# Designing a minibinder against an Anaerovibrio FlgN family protein

The binder covers a long, helical surface of its target, a FlgN family protein from Anaerovibrio, where leucines, isoleucines and methionines lie among charged and polar side chains. The binder has 64 residues and meets this surface with two helices. All structures and outcomes here are model predictions, not experimental measurements.

Target: MKDIIDILRQQLVLLRRLLELAKAQQEKLVQTDAEAARKLSAEMEPLMIDIGSLDKRKDEIMAENHIRNLSEWLEDQSNSPDKVVLHTLLIKQDKILQELKDVNSRNMQFLDRHSKFIDYSINVMTQTSAGVTYGTPGDNGGMPVQGRKMFDTGV

Starting binder: MSKRLKKRLERMAKVVERLKESGNPEKAKKLAELLDGVFEPDKFIEEQNEKLDKILGKEKEEEE

Computed backbone of the complex, before any changes:
């Protein structure tokens, strides 16, 4: 039980950091700063790797102890301080995951709107006489590209 | 890659192609870079949600 508690505590710390970074990313997207948003995604990547590695370790411990479903196994355990802690960690993990998904959903909406604005601006620029319409972004200073090609990362 | 992201990538490619047809490859290159700058974070966020669901979310709700 204590090994799983330690893993869940570590995952919770990483999830809280992910949530903080996602909220910071939202602030940058409200400011139309897609480069800053991309840098924040790069900061999240090692946290995702660590969460995955911790989860793999949890799965190994569960398999070694013949635990198929952690929540069901926990209900069958004798009441103890460790049981209360583990139950609390599972609840907190679910809550933070939902908050993170809500923030991420809003961030994807901001990115979609920004992309559509770029598309609109390009359509205006490819016409011979216009060039400027209402809602045109400034001088394009807010859209740096650190990446590579449009699609070089695969799946 | 999701259907949403595939549609966005297709739209980006069409816009860049239209700009190349206008005879300005320098603008086409710059605009492709700007669109990539928005696309990469969007793709990352979607993939992050999928990974988190597999690790921490939906897999725990099903009886095996």
């Amino acid at each position: 039980m204590k090994d799983i508690i330690d893993i869940l505590r570590q995952q919770l710390v990483l999830l809280r950091r992910l949530l903080e970074l996602a909220k910071a990313q939202q602030e940058k997207l409200v400011q139309t700063d897609a480069e800053a948003a991309r840098k924040l995604s790069a900061e999240m990547e090692p946290l995702m790797i660590d969460i995955g590695s911790l989860d793999k370790r949890k799965d190994e411990i569960m398999a070694e102890n013949h635990i198929r479903n952690l929540s069901e196994w926990l209900e069958d355990q004798s009441n103890s301080p460790d049981k209360v802690v583990l139950h609390t960690l599972l609840i907190k993990q679910d809550k933070i995951l939902q908050e993170l998904k809500d923030v991420n959903s809003r961030n994807m909406q901001f990115l979609d709107r920004h992309s559509k604005f770029i598309d609109y601006s390009i359509n205006v620029m490819t016409q011979t006489s216009a060039g400027v319409t209402y809602g045109t972004p400034g001088d394009n200073g807010g859209m740096p590209v650190q990446g590579r090609k449009m699609f070089d990362t695969g799946v | 890659m999701s259907k949403r992201l595939k549609k966005r990538l297709e739209r980006m490619a069409k816009v860049v192609e239209r700009l190349k047809e206008s005879g300005n490859p320098e603008k086409a290159k710059k605009l492709a870079e700007l669109l990539d700058g928005v696309f990469e974070p969007d793709k990352f966020i979607e993939e992050q949600n999928e990974k988190l669901d597999k690790i921490l979310g939906k897999e725990k709700e099903e009886e095996e």

Each variant is made from the best design so far and compared with it. Mutated residues are always the binder's, and the partners they contact are the target's.

## V15S/P41I

V15 in helix 1 packs against the target's I122, and P41 in helix 2 against R38 and L111. The variant is predicted to bind more tightly and becomes the best design so far. The binder shifts, S15 only grazes I122, and I41 adds A37 to the proline's partners. Isoleucine may fill this spot better and suit a helix better, though neither mutation is tested alone.

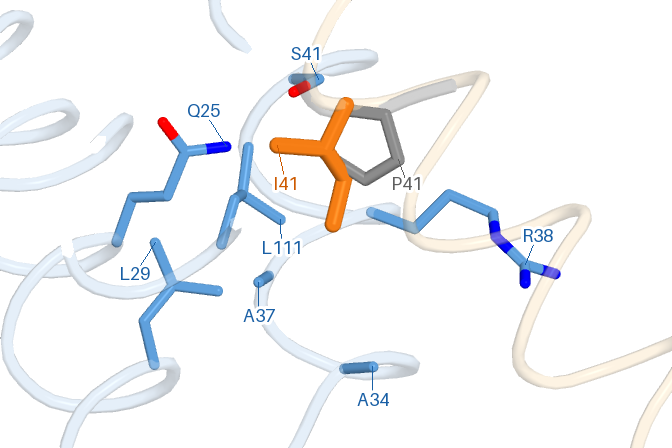
P41I near the target's A37, R38 and L111, with the old side chain gray, the new one orange and target residues blue. Throughout, dashed lines are the polar contacts of just the one model drawn; the text follows the consensus of the predictions, so the two can differ.

## K27L/F44K/L52I

All three sit in helix 2: K27 touches the target's M125, F44 lies on S41, M44 and E45, and L52 on M48, L97 and L100. Predicted binding is stronger, and all three carry forward. L27 stays on M125, K44 forms a salt bridge with E45, and I52 trades M48 for K101. Matching nonpolar with nonpolar and charge with countercharge plausibly helps, but the credit cannot be divided.

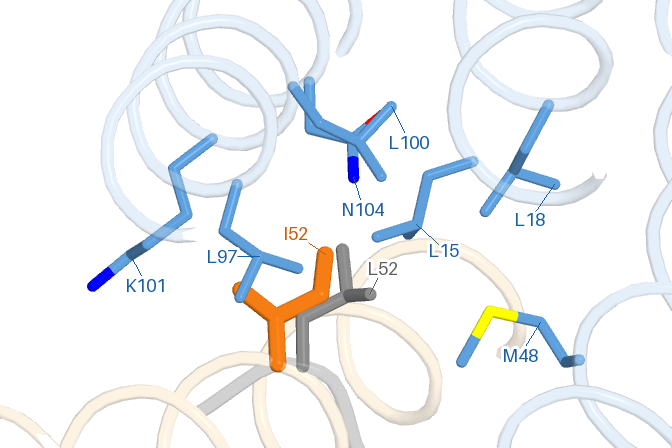
L52I among the target's M48, L97, L100 and K101.

## E50R

E50 in helix 2 has no lasting contact with the target. The calculation is indifferent to the charge reversal, so E50 stays. The arginine finds no partner either.

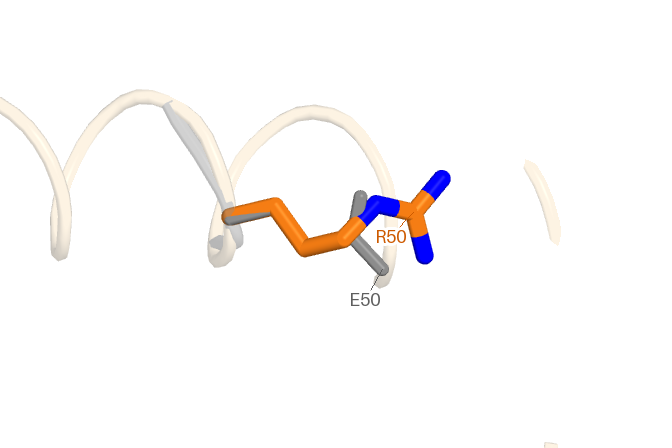
E50R, with no target residue close enough to draw.

## E46L/E62Q

E46 in helix 2 brushes the target's M108, while E62 in the tail has no regular partner. The pair is predicted to bind more weakly and is dropped. L46 packs on M108, Q62 stays free, and binder R8 loses its packing on D119. These small changes do not clearly explain the result.

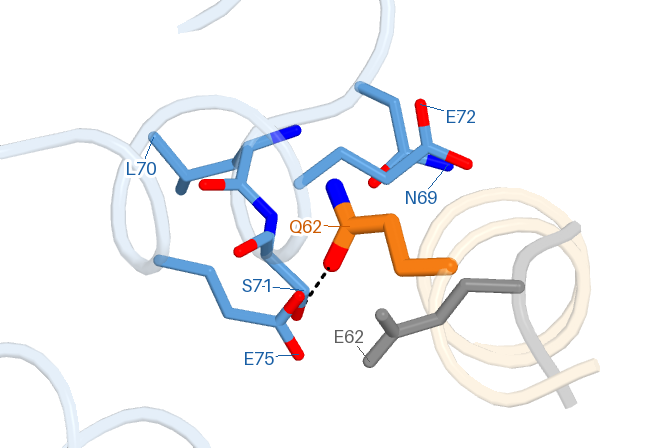
E62Q near the target's N69, S71 and E72.

## R11I/G37I/I45N

R11 in helix 1 forms a salt bridge with the target's D119. In helix 2, G37 grazes R38 and I45 packs on N104 and M108. The calculation disfavors this variant, and it is set aside. I37 gains packing on A34 and R38, and N45 hydrogen-bonds to Q25, but I11 loses its hold on the target. The missing salt bridge may outweigh the gains.

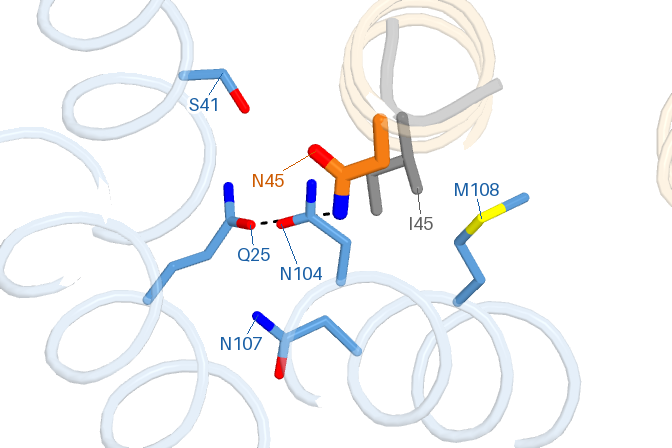
I45N beside the target's Q25, N104 and M108.

## D36E/E61K

D36 in helix 2 only skims the target's R38, as E61 in the tail does N69. Predicted binding is essentially unchanged, and neither mutation is kept. E36 has no stable contact and K61 still skims N69, so both positions seem peripheral.

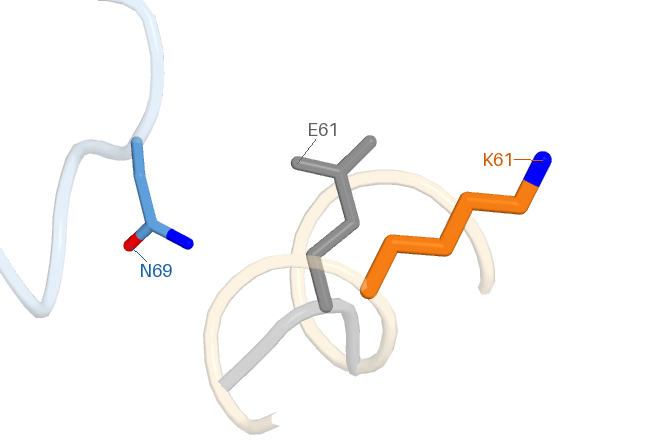
E61K near the target's N69.

## R8I/N49Q

R8 in helix 1 forms a salt bridge with the target's D112 and a hydrogen bond with S115, and lies against K116 and D119. N49 in helix 2 hydrogen-bonds to N104. Predicted binding is much weaker, and the variant is discarded. Q49 finds hydrogen bonds to S105 and the K101 backbone, but I8 merely packs on S115 and K116, and the bridge from binder E40 to R38 disappears. Losing charge pairs is a likely cost.

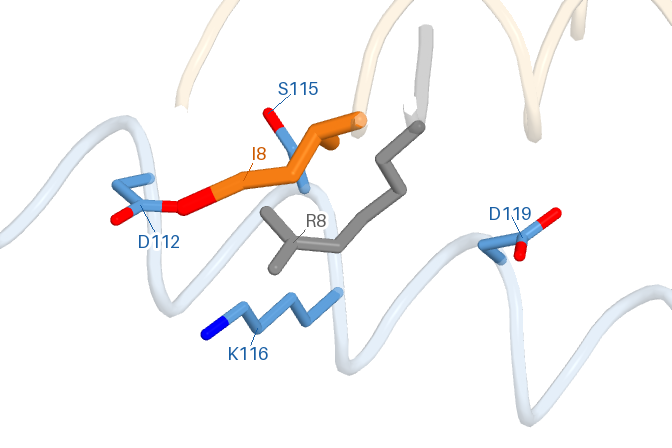
R8I facing the target's D112, S115, K116 and D119.

## R18K

R18 in helix 1 has no persistent contact in the best design so far. The variant comes out about level in the calculation, so arginine stays. Lysine preserves the charge and is equally unengaged.

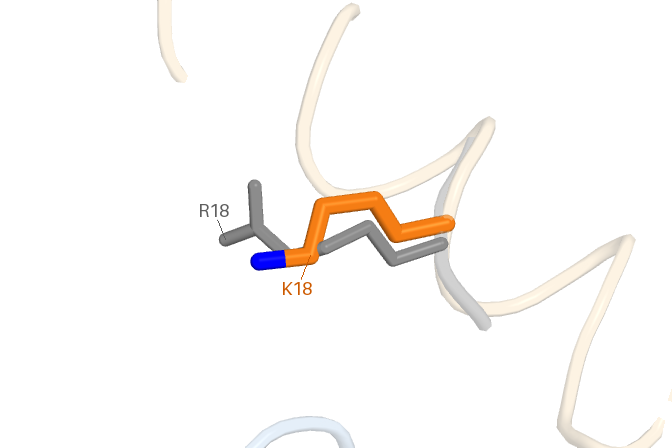
R18K, with no target residue within drawing range.

## R8I/I45N/K58I

R8 bonds to the target's D112 and S115, and I45 rests on N104 and M108. K58 in the tail forms salt bridges with D55 and D59. The variant is predicted to bind more weakly and is not kept. N45 again reaches Q25, but I8 gives up its polar bonds and I58 loses contact. Removing positive charges from acidic partners probably hurts at one or both ends.

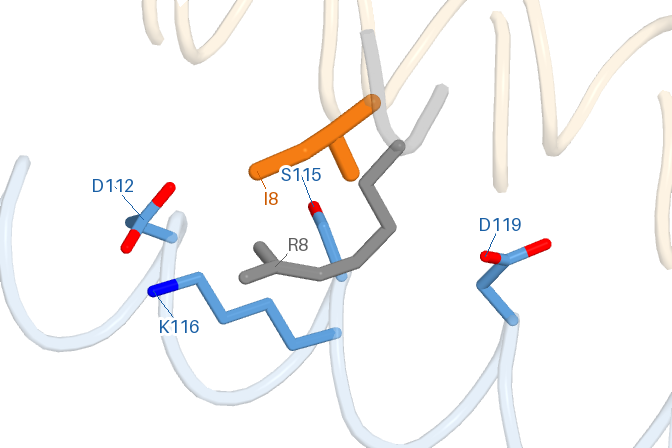
R8I beside the target's D112, S115 and K116.

## M12L/L34M/D53N

M12 in helix 1 packs on the target's I118, D119 and I122. In helix 2, L34 touches I118 and D53 pairs with K101. Predicted binding hardly moves, and the best design so far stands. L12 loses I122, M34 stays on I118, and N53 hydrogen-bonds to K101, so these mild swaps largely preserve the contacts.

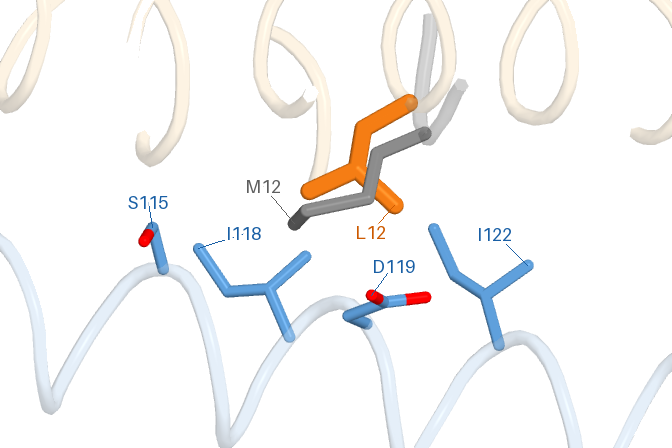
M12L against the target's I118, D119 and I122.

## V38E

V38 in helix 2 packs on the target's L111. This single mutation is favored by the calculation and carries forward. E38 keeps L111 and adds packing and a hydrogen bond with H114, probably because it is long enough to cover the leucine and still reach the histidine. The binder also shifts, which may contribute: R11 takes over the D112 salt bridge from R8, and S15 hydrogen-bonds to D119.

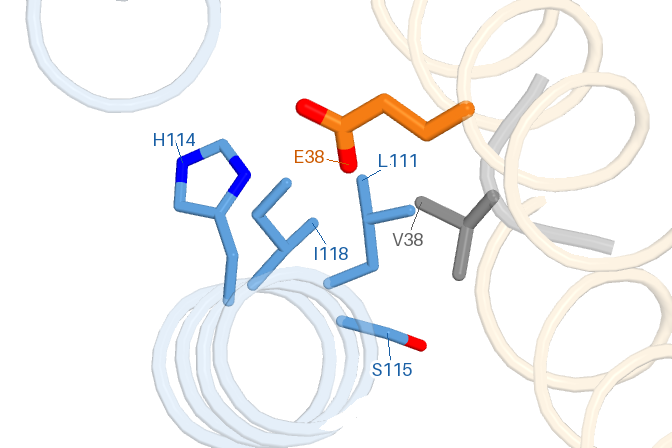
V38E next to the target's L111 and H114.

## E61T

E61 in the tail now has no consistent partner. Predicted binding stays about the same, and the mutation is left out. T61 is also unattached, again suggesting that this position matters little.

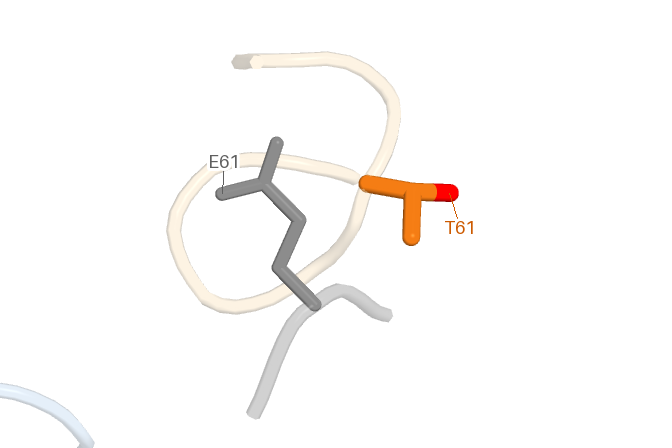
E61T, with the old binder laid onto the new pose and no target residue near enough to draw.

## D53N

D53 packs against the target's K101 and forms a salt bridge with it. The calculation shows no real preference, so D53 remains. N53 keeps the packing and offers a hydrogen bond, which apparently serves as well as the charge.

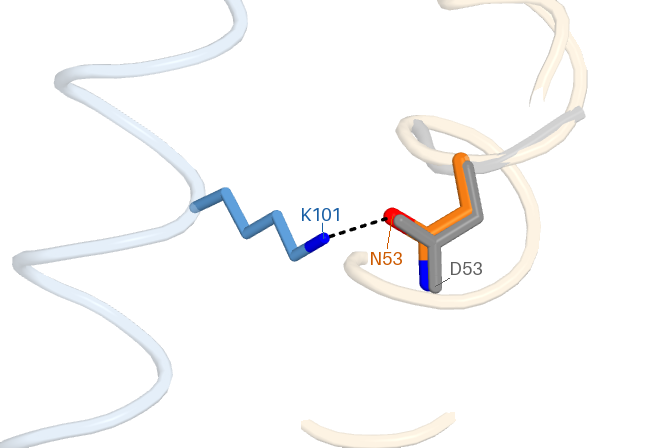
D53N beside the target's K101.

## R11Y/L35Y/L56W

R11 pairs with the target's D112 and packs on K116 and D119. In helix 2, L35 rests on I118 and L56 on D94 and L97. The variant is predicted to bind far more weakly and is dropped. Y35 and W56 make new hydrogen bonds, to the S115 backbone and D94, but Y11 scarcely reaches D119. The binder shifts and E38 loses its packing on H114. The lost salt bridge, the added bulk or both could be responsible.

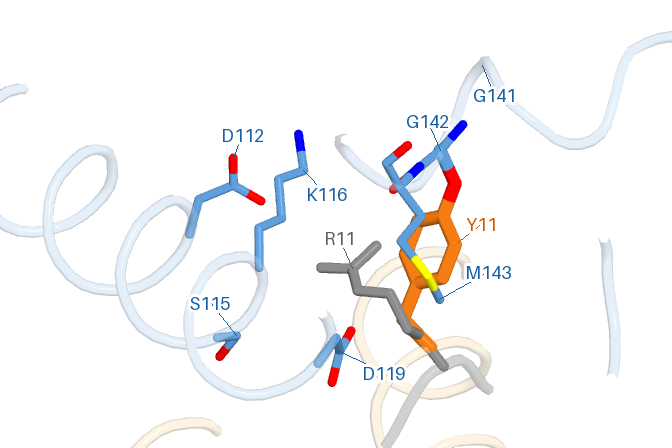
R11Y near the target's D112, K116 and D119.

## G37I/I45N

G37 lightly touches the target's R38, and I45 packs on N104 and M108. Predicted binding is stronger, and this becomes the best design so far. I37 covers A34, E35 and R38, which glycine has no side chain to do. N45 keeps the old packing and adds a hydrogen bond to Q25, while binder E40 pairs with R38. The earlier loss with this pair therefore points toward R11I, although V38E has since changed the background.

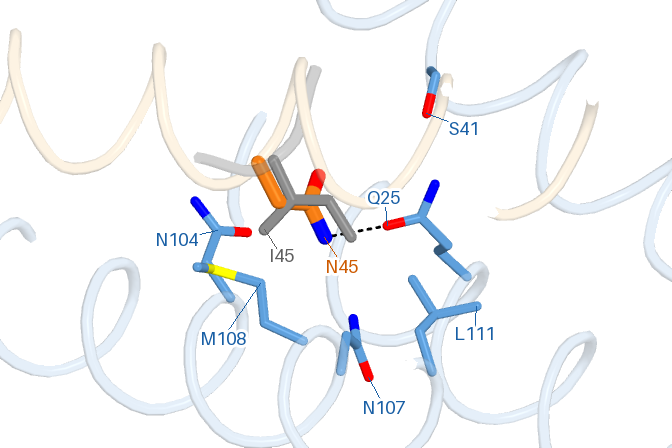
I45N among the target's Q25, N104 and M108.

## R11L/L31W/N49H

R11 bonds to the target's D112 and S115. In helix 2, L31 packs on I122, and N49 hydrogen-bonds to N104 and S105. The calculation strongly disfavors the variant, which is discarded. No reliable binding arrangement emerges, so the new contacts are unknown. Losing R11 again is a suspect, as are crowding by tryptophan and disruption of the N49 bonds.

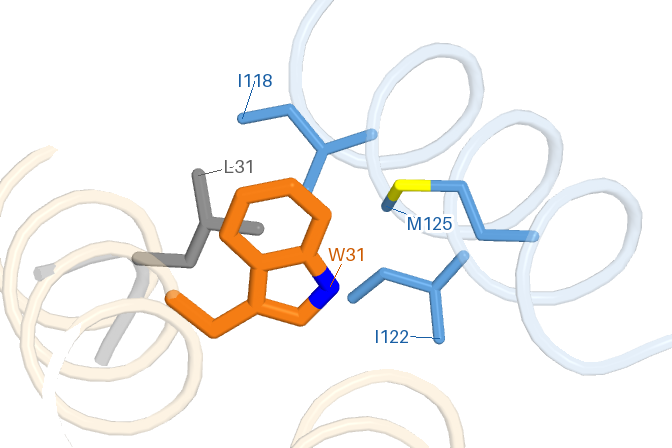
L31W near the target's I118, I122 and M125, with the variant laid onto the earlier design's pose.

## E40D

E40 in helix 2 packs on the target's R38 and forms a salt bridge with it. Predicted binding is comparable, and E40 is retained. The shorter D40 hardly reaches R38, and binder K44 loses its bridge to E45, so neither pairing seems essential here.

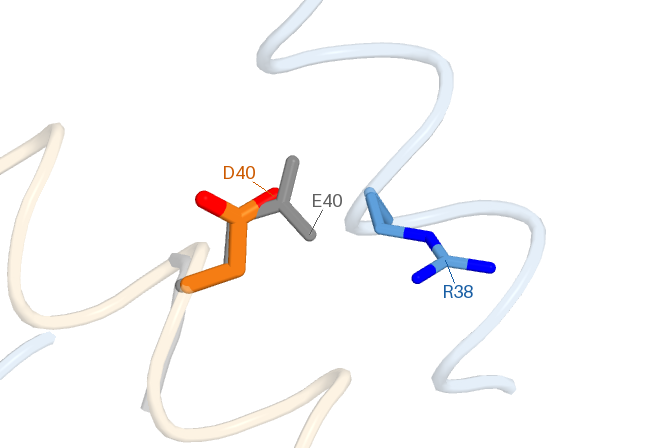
E40D beside the target's R38.

## I55M

I55, near the end of helix 2, packs on the target's D55 and L97. The calculation finds little difference, and isoleucine stays. M55 keeps both partners and also reaches I51, with no evident benefit.

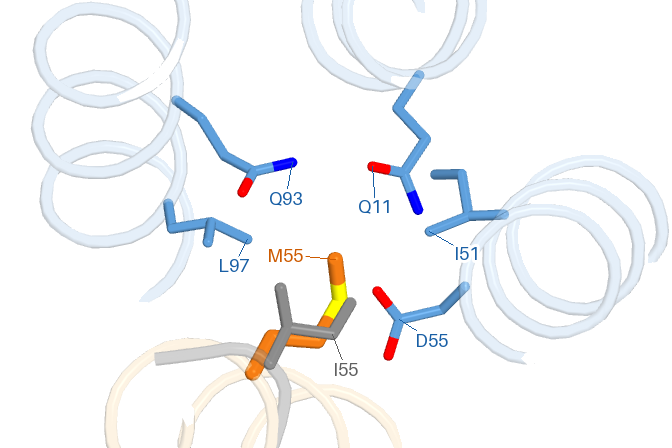
I55M among the target's I51, D55 and L97.

## The final design

The best design overall carries V15S/K27L/G37I/V38E/P41I/F44K/I45N/L52I. It is predicted to bind far more tightly than the starting design, with a confidently modelled interface.

Final binder: MSKRLKKRLERMAKSVERLKESGNPELAKKLAELLDIEFEIDKKNEEQNEKIDKILGKEKEEEE

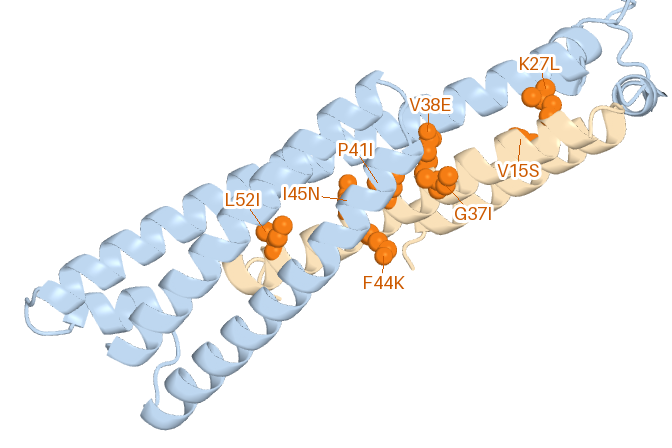
The final complex, with the target pale blue, the binder pale orange and side chains that differ from the start as orange spheres.

## What this target wants from a binder

The predictions favor arginines on helix 1 facing the target's D112, S115 and D119. Every variant that replaces R8 or R11 with a hydrophobic or aromatic residue is disfavored, though each has other mutations too.

Along helix 2, they favor aliphatic side chains on the target's nonpolar patches: L27 on M125, L31 on I122, L35 on I118, I37 and I41 around A34, A37 and L111, and I52 and L56 near L97. Between these, polar residues meet specific partners: E38 with H114, K44 with E45, N45 with Q25, and N49 with N104 and S105. Only E38's predicted gain is shown in isolation.

The swaps tried at binder positions 18, 40, 50, 53, 55 and 61 make little predicted difference. The calculation argues against stripping positive charge from beside the target's aspartates, and against the tested combinations that put large aromatics in place of interface leucines.